# Designing a minibinder against a Roseibium thioredoxin

A tryptophan sits just ahead of the Cys-Ala-Pro-Cys motif in the target, a thiol-disulfide isomerase or thioredoxin from Roseibium. Its broad indole ring lies in the site addressed by a 75-residue helical minibinder. All structures and outcomes here are computed, with each change judged from a predicted complex rather than by experiment.

Target sequence: MMGALAALGLTVSTGVEAEELGLQLTGAAGKVLALQDLAGDKPVLIHLWASWCAPCRAELPELAVFRSALPEDLQRRLLIVSVDTKPLAAVQSFLSEDLDLPDLTSLQAAPAEAGRIFRIKGYPSTVFLNADGKVTRRIDGSAPWGDEAYQSEVIRFLNGE

Starting binder: GISMSEFRAKLRAYLENGDPPLTPDEASREAFRIAAEEELSPEELAELKELMSRMPPDYRDALAAAFGIYPELAQ

In silico complex, binder last:
């Protein structure tokens, strides 16, 4: 504000971020991250899974293959997010030891918050979040990670196209 | 699918007997269906919160996302 006017500009905040961008994630070593910080004003794909979810486990190998083939910029914006509440180290051990996916890294989110914020209808779920933080697509259930047409759609989305 | 009353009865039986009548995956699917189809009374929500707090982690996690639309259960 100019004296009072600058305060008016600061106190009338119309720049409230999308609720989805405020979702807190837990990363390696227990680091808490906001989805906004991971997205960096760019499109993000969020894949929600759980170790207890049978169809989640069945599709992760194909997702891992697809993700590993992406350029690093796109890899870091295809987020794998577990809703298990056991320690993330145990989730990572499950991926490496039980599913033989040692190179797939997962983040973690509170299941109730992830479910509420993204309005998911089951697991697995894949959420397409555009650069403005808006959900533009959600896939309920397994996605065809091995399908070339789907892979191209994901790549175009992540590139902002 | 089963009603919310039947679902809670299955959760109570699990806590009493130790043998889950539904796998976590099945419980998750029923929970999402119930959350989409039924309005829960305050008494039902309170009981569900109590039951969920006593579940093993995988089972509790399986229920949490579906019922997270109720603020009482999001704690």
């Amino acid at each position: 504000m100019m004296g009072a006017l600058a305060a008016l500009g600061l106190t009338v905040s119309t720049g409230v971020e999308a609720e989805e961008l405020g979702l807190q994630l837990t990363g390696a070593a227990g680091k808490v991250l906001a989805l906004q910080d991971l997205a960096g004003d760019k499109p993000v794909l969020i894949h929600l899974w759980a170790s207890w979810c049978a169809p989640c486990r069945a599709e992760l190998p194909e997702l891992a293959v697809f993700r590993s083939a992406l350029p690093e910029d796109l890899q870091r914006r295809l987020l794998i997010v577990s809703v298990d509440t056991k320690p993330l180290a145990a989730v990572q051990s499950f991926l490496s030891e039980d599913l033989d996916l040692p190179d797939l890294t997962s983040l973690q989110a509170a299941p109730a918050e992830a479910g509420r914020i993204f309005r998911i209808k089951g697991y697995p779920s894949t959420v397409f979040l555009n650069a403005d933080g808006k959900v533009t697509r959600r896939i309920d259930g397994s996605a065809p990670w091995g399908d070339e047409a789907y892979q191209s759609e994901v790549i175009r989305f992540l590139n902002g196209e | 699918g089963i009603s919310m009353s039947e679902f809670r009865a299955k959760l109570r039986a699990y806590l009493e007997n130790g043998d889950p009548p539904l796998t976590p995956d099945e419980a998750s699917r029923e929970a999402f269906r119930i959350a989409a189809e039924e309005e829960l009374s305050p008494e039902e929500l309170a009981e569900l919160k109590e039951l969920m707090s006593r579940m093993p982690p995988d089972y509790r996690d399986a229920l949490a996302a579906a019922f997270g639309i109720y603020p009482e259960l999001a704690q």

Initially, binder Ser28 (helix 2) and Asp58 and Ala62 (helix 4) touch that tryptophan, target Trp52. Binder Phe32 lies against the target loop from Ile120 to Tyr123, Ala65 meets target Tyr123, and Asp61 hydrogen-bonds to target Thr85. Each trial alters the parent sequence, the best binder so far.

## Trial 1: P57M and D61E

Predicted affinity decreases sharply, and no reliable binding mode emerges. In the parent, Pro57 has no stable contact, while Asp61 bonds to target Thr85 near the negative charge of target Asp84. The longer glutamate may misplace that bond, although methionine could also be responsible.

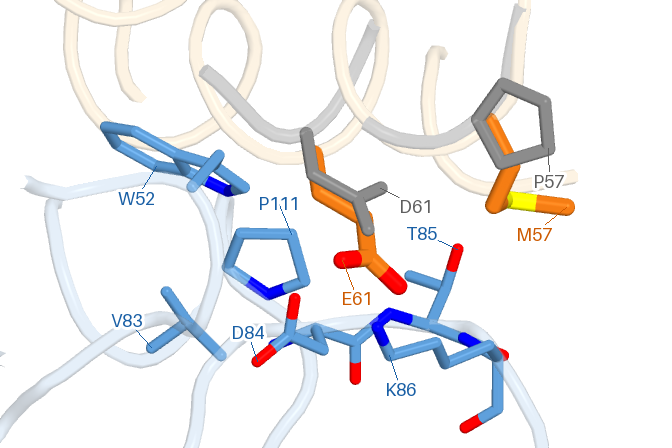
D61E and P57M overlaid on the parent pose near target Asp84, Thr85 and Lys86, with old side chains gray, new ones orange and target residues blue. In every panel, a dashed line is a polar contact in that particular model; the text goes by what most predictions agree on, which may be fewer bonds.

## Trial 2: K10I

Predicted affinity increases, and this variant becomes the parent sequence. Neither lysine nor isoleucine at this helix 1 position consistently touches the target, so contacts do not explain the gain. Isoleucine may help the binder's own packing.

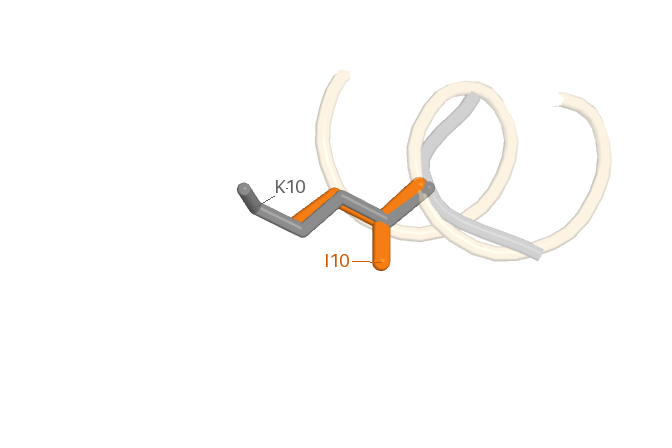
K10I, with the old binder overlaid on the new pose and no target residue near enough to draw.

## Trial 3: F32E, D61N, A62V and G68F

The combination is predicted to be severely damaging and leaves the complex uncertain. It swaps the ring against target Ile120 to Tyr123 for a charge, neutralizes the partner of target Thr85, and adds bulk beside target Trp52 and Ala112. No one substitution can be singled out.

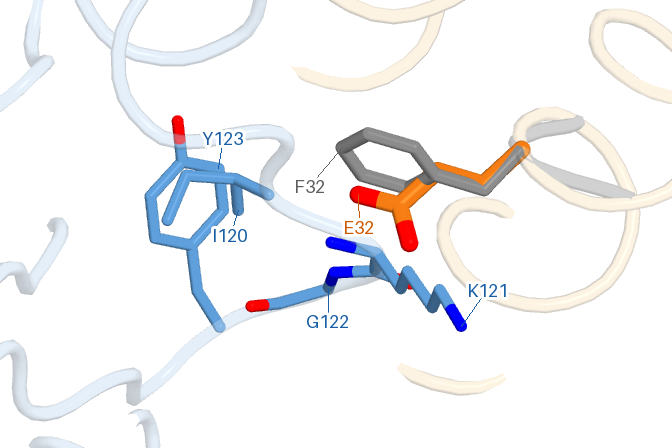
F32E overlaid on the parent pose beside target Ile120, Lys121, Gly122 and Tyr123.

## Trial 4: S28A, F32W, D58N and A62F

Predicted affinity falls steeply, with no dependable placement of the binder. Ser28, Asp58 and Ala62 all border target Trp52 in the parent, and Phe32 covers the neighboring target loop. Two larger rings could crowd this surface, but the smaller changes may contribute.

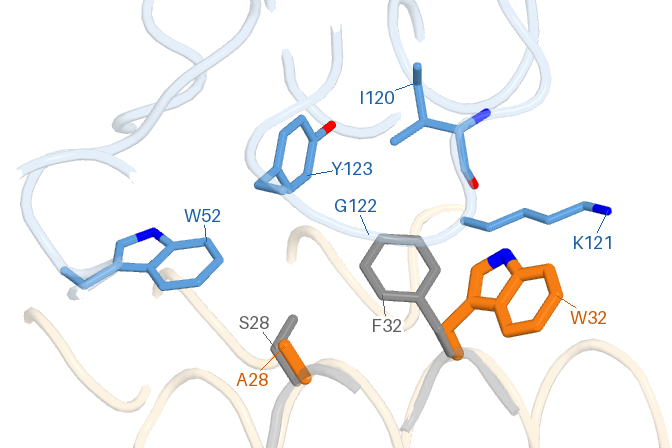
F32W and S28A overlaid on the parent pose near target Trp52 and Ile120 to Tyr123.

## Trial 5: A62F

Alone, this substitution is predicted to be highly damaging, and the binding mode becomes uncertain. Alanine's methyl group rests directly against target Trp52. A phenyl ring probably cannot fit there without pushing helix 4 away.

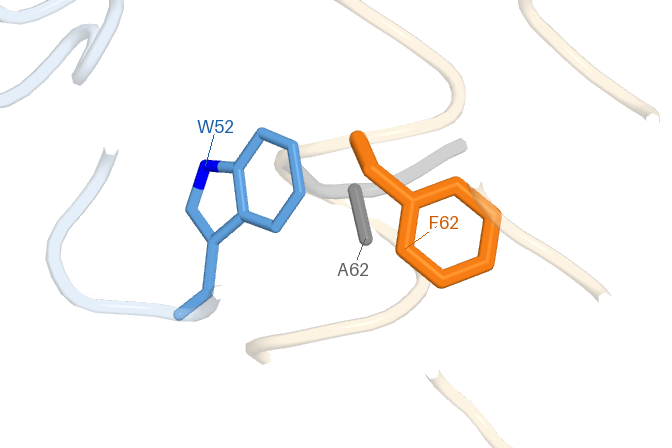
A62F beside target Trp52.

## Trial 6: F32W

Predicted affinity decreases greatly, leaving no trustworthy complex. Phenylalanine lies along target Ile120, Lys121, Gly122 and Tyr123, where the glycine's lack of a side chain should let a flat ring approach the backbone. Tryptophan is also aromatic, so its larger size or different shape is the likely problem.

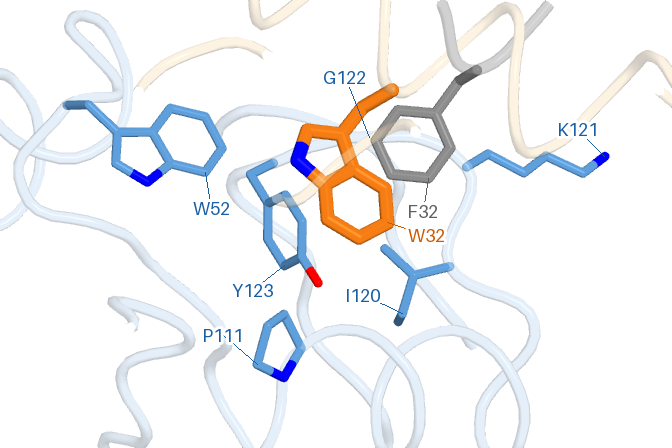
F32W among target Trp52, Pro111 and Ile120 to Tyr123.

## Trial 7: S28N and G68P

The pair is predicted to be advantageous and is carried forward. Asn28 keeps serine's contact with target Trp52. In the loop after helix 4, Gly68 only grazes target Ala112, whereas proline rests against both Ala112 and Gly115. Its ring may add nonpolar contact while stiffening the loop, though this trial cannot separate the substitutions.

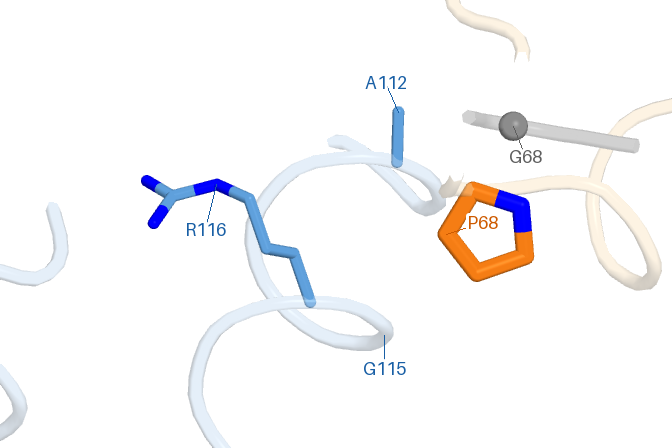
G68P beside target Ala112, Gly115 and Arg116.

## Trial 8: F32D and D61E

A large decrease in predicted affinity follows, and the binder finds no convincing position. Aspartate cannot cover target Ile120 to Tyr123 as phenylalanine does, and burying its charge would be costly. Glutamate may also disturb the bond to target Thr85.

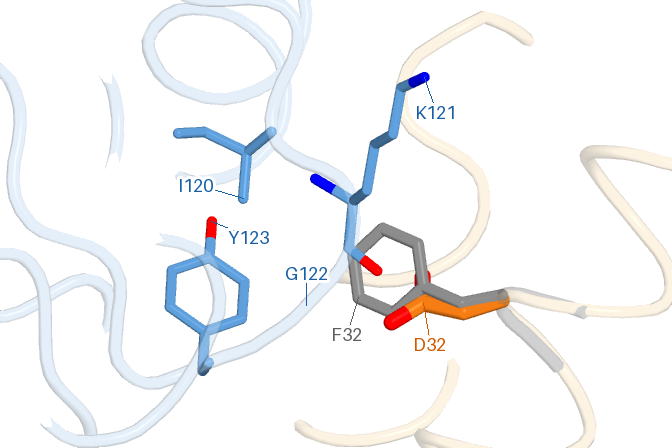
F32D overlaid on the parent pose beside target Ile120 to Tyr123.

## Trial 9: D25S

Predicted affinity increases, and Ser25 joins the parent sequence. Aspartate at this helix 2 position presses against target Cys53, Ala54 and Pro55. Serine instead hydrogen-bonds to the Ala54 backbone. A small, neutral hydroxyl plausibly suits the start of this target helix because it bonds without bringing a charge against nonpolar side chains.

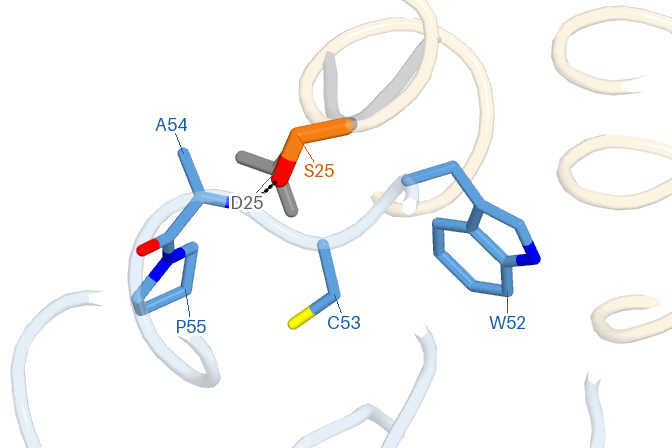
D25S near target Trp52, Cys53, Ala54 and Pro55.

## Trial 10: D61S and A65L

These substitutions are predicted to be strongly damaging, and the modelled complex is unreliable. In the parent, Asp61 bonds to target Thr85 and Ala65 now touches target Trp52. Serine may be too short to keep the bond, leucine too bulky for the space, or both.

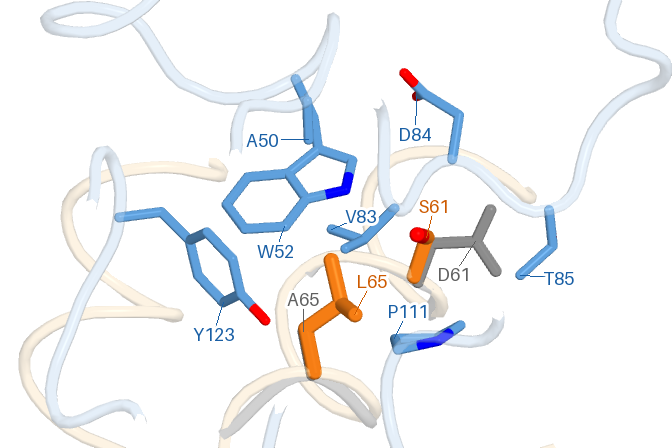
A65L and D61S overlaid on the parent pose near target Trp52, Asp84, Thr85 and Tyr123.

## Trial 11: A13R and A64L

Together these raise predicted affinity, and both are retained. Position 13 in helix 1 stays clear of the target. On helix 4, Ala64 has no stable contact, but leucine reaches target Pro111. This nonpolar pairing is a plausible source of the gain, although Arg13 may help indirectly.

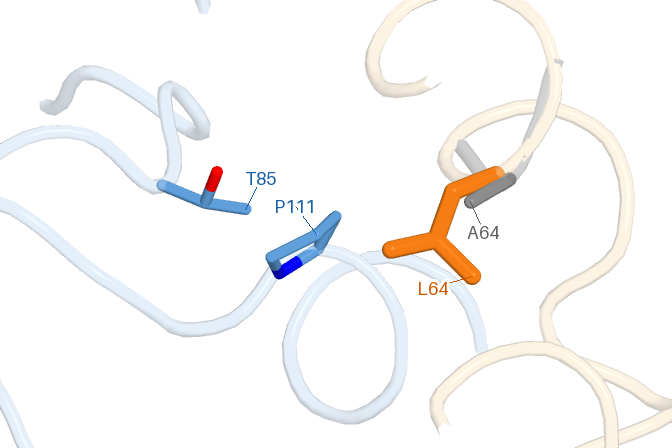
A64L near target Thr85 and Pro111.

## Trial 12: P57I and A66G

Predicted affinity increases, giving a new parent sequence. Unlike proline, Ile57 contacts target Lys86, whose long hydrocarbon stem can suit a nonpolar neighbor. Position 66 makes no lasting contact before or after. The pair succeeds in the model even though binder Asp58 now lies near the like charge of target Asp84.

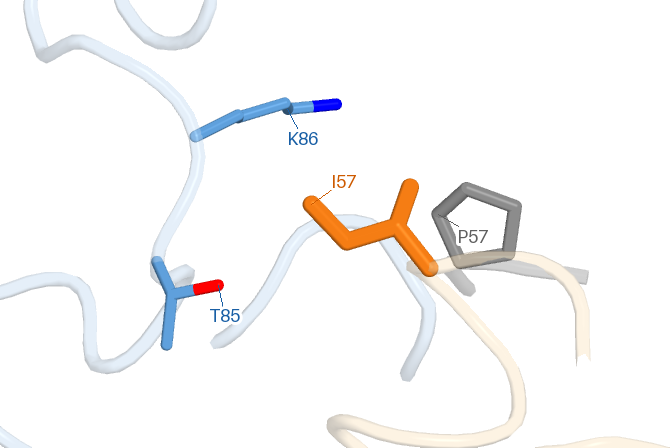
P57I beside target Thr85 and Lys86.

## Trial 13: S41T

The substitution is predicted to be tolerated but brings no clear gain, so the parent is kept. Neither of these similar hydroxyl-bearing residues engages the target from this binder loop.

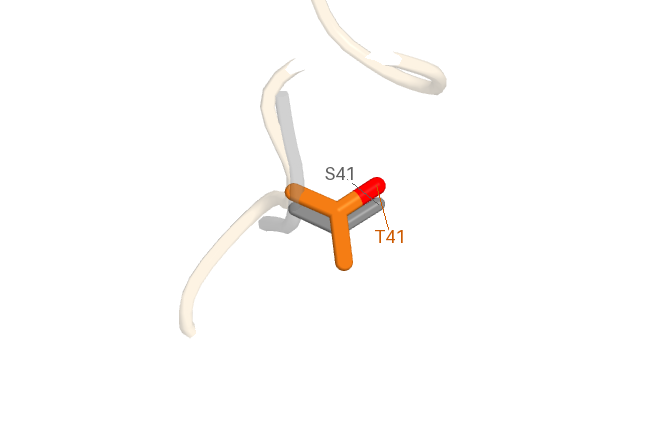
S41T, with no target residue near enough to draw.

## Trial 14: A27V

Predicted affinity is essentially unchanged, and valine is not adopted here. Neither residue at this helix 2 position has a regular target contact. Binder Asp58 is no longer close to target Asp84, with no evident benefit.

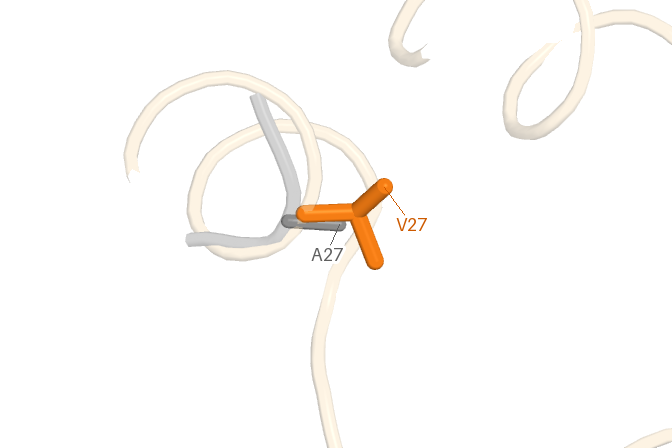
A27V, with no target residue in drawing range.

## Trial 15: P68G

Restoring glycine is predicted to be very damaging. Proline's contact with target Gly115 gives way to a glancing touch on Ala112. This isolated reversal shows that Pro68 matters in the current parent, probably through packing, loop rigidity or both.

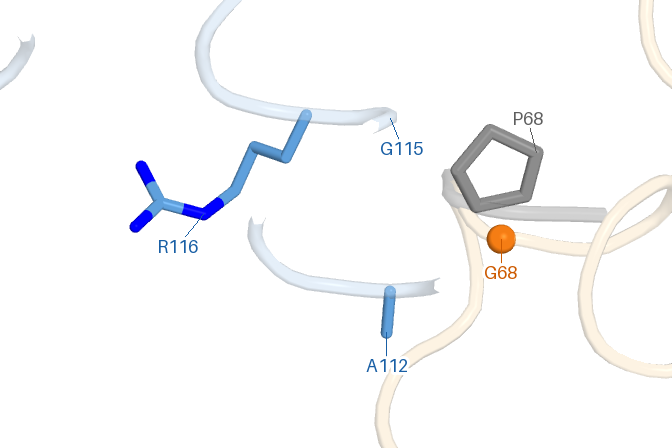
P68G beside target Ala112, Gly115 and Arg116.

## Trial 16: N17S, D19E, P21E and A27V

Predicted affinity increases, and all four substitutions are kept. These positions span helix 1, the following loop and helix 2, and none steadily touches the target before or after. Contacts leave the gain unexplained, and A27V alone was neutral.

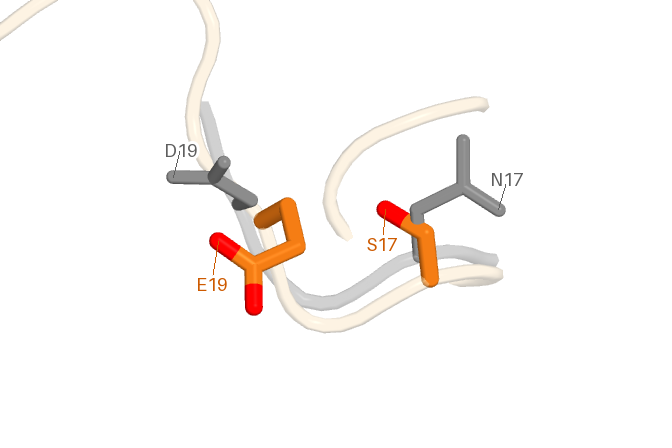
N17S and D19E, with no target residue close enough to show.

## What the target favors

The variant from trial 16 is the best overall, with a confidently modelled interface and a predicted affinity far above the start.

Final binder: GISMSEFRAILRRYLESGEPELTPSEVNREAFRIAAEEELSPEELAELKELMSRMPIDYRDALLAGFPIYPELAQ

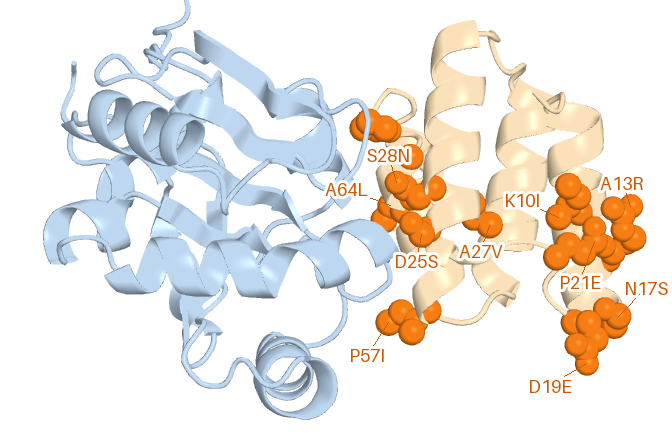
The final complex, with the target pale blue, the binder pale orange and side chains that differ from the start as orange spheres.

The predictions favor a close fit around target Trp52, supplied by binder Asn28, Asp58 and the small Ala62 and Ala65, with Phe32 across target Ile120 to Tyr123. Polar anchors flank this center: a small hydroxyl at binder position 25 bonds to the target Ala54 backbone, and Asp61 bonds to target Thr85 despite the nearby Asp84.

At the rim, the predictions favor proline at binder position 68 against target Gly115. Nonpolar Ile57 and Leu64 reach target Lys86 and Pro111, though neither is tested alone.

The clearest things to avoid in the binder are tryptophan at 32, phenylalanine at 62 and glycine at 68. Acidic residues at 32, leucine at 65 and replacements for Asp61 also accompany large predicted losses, but only in combinations, so their individual costs remain uncertain.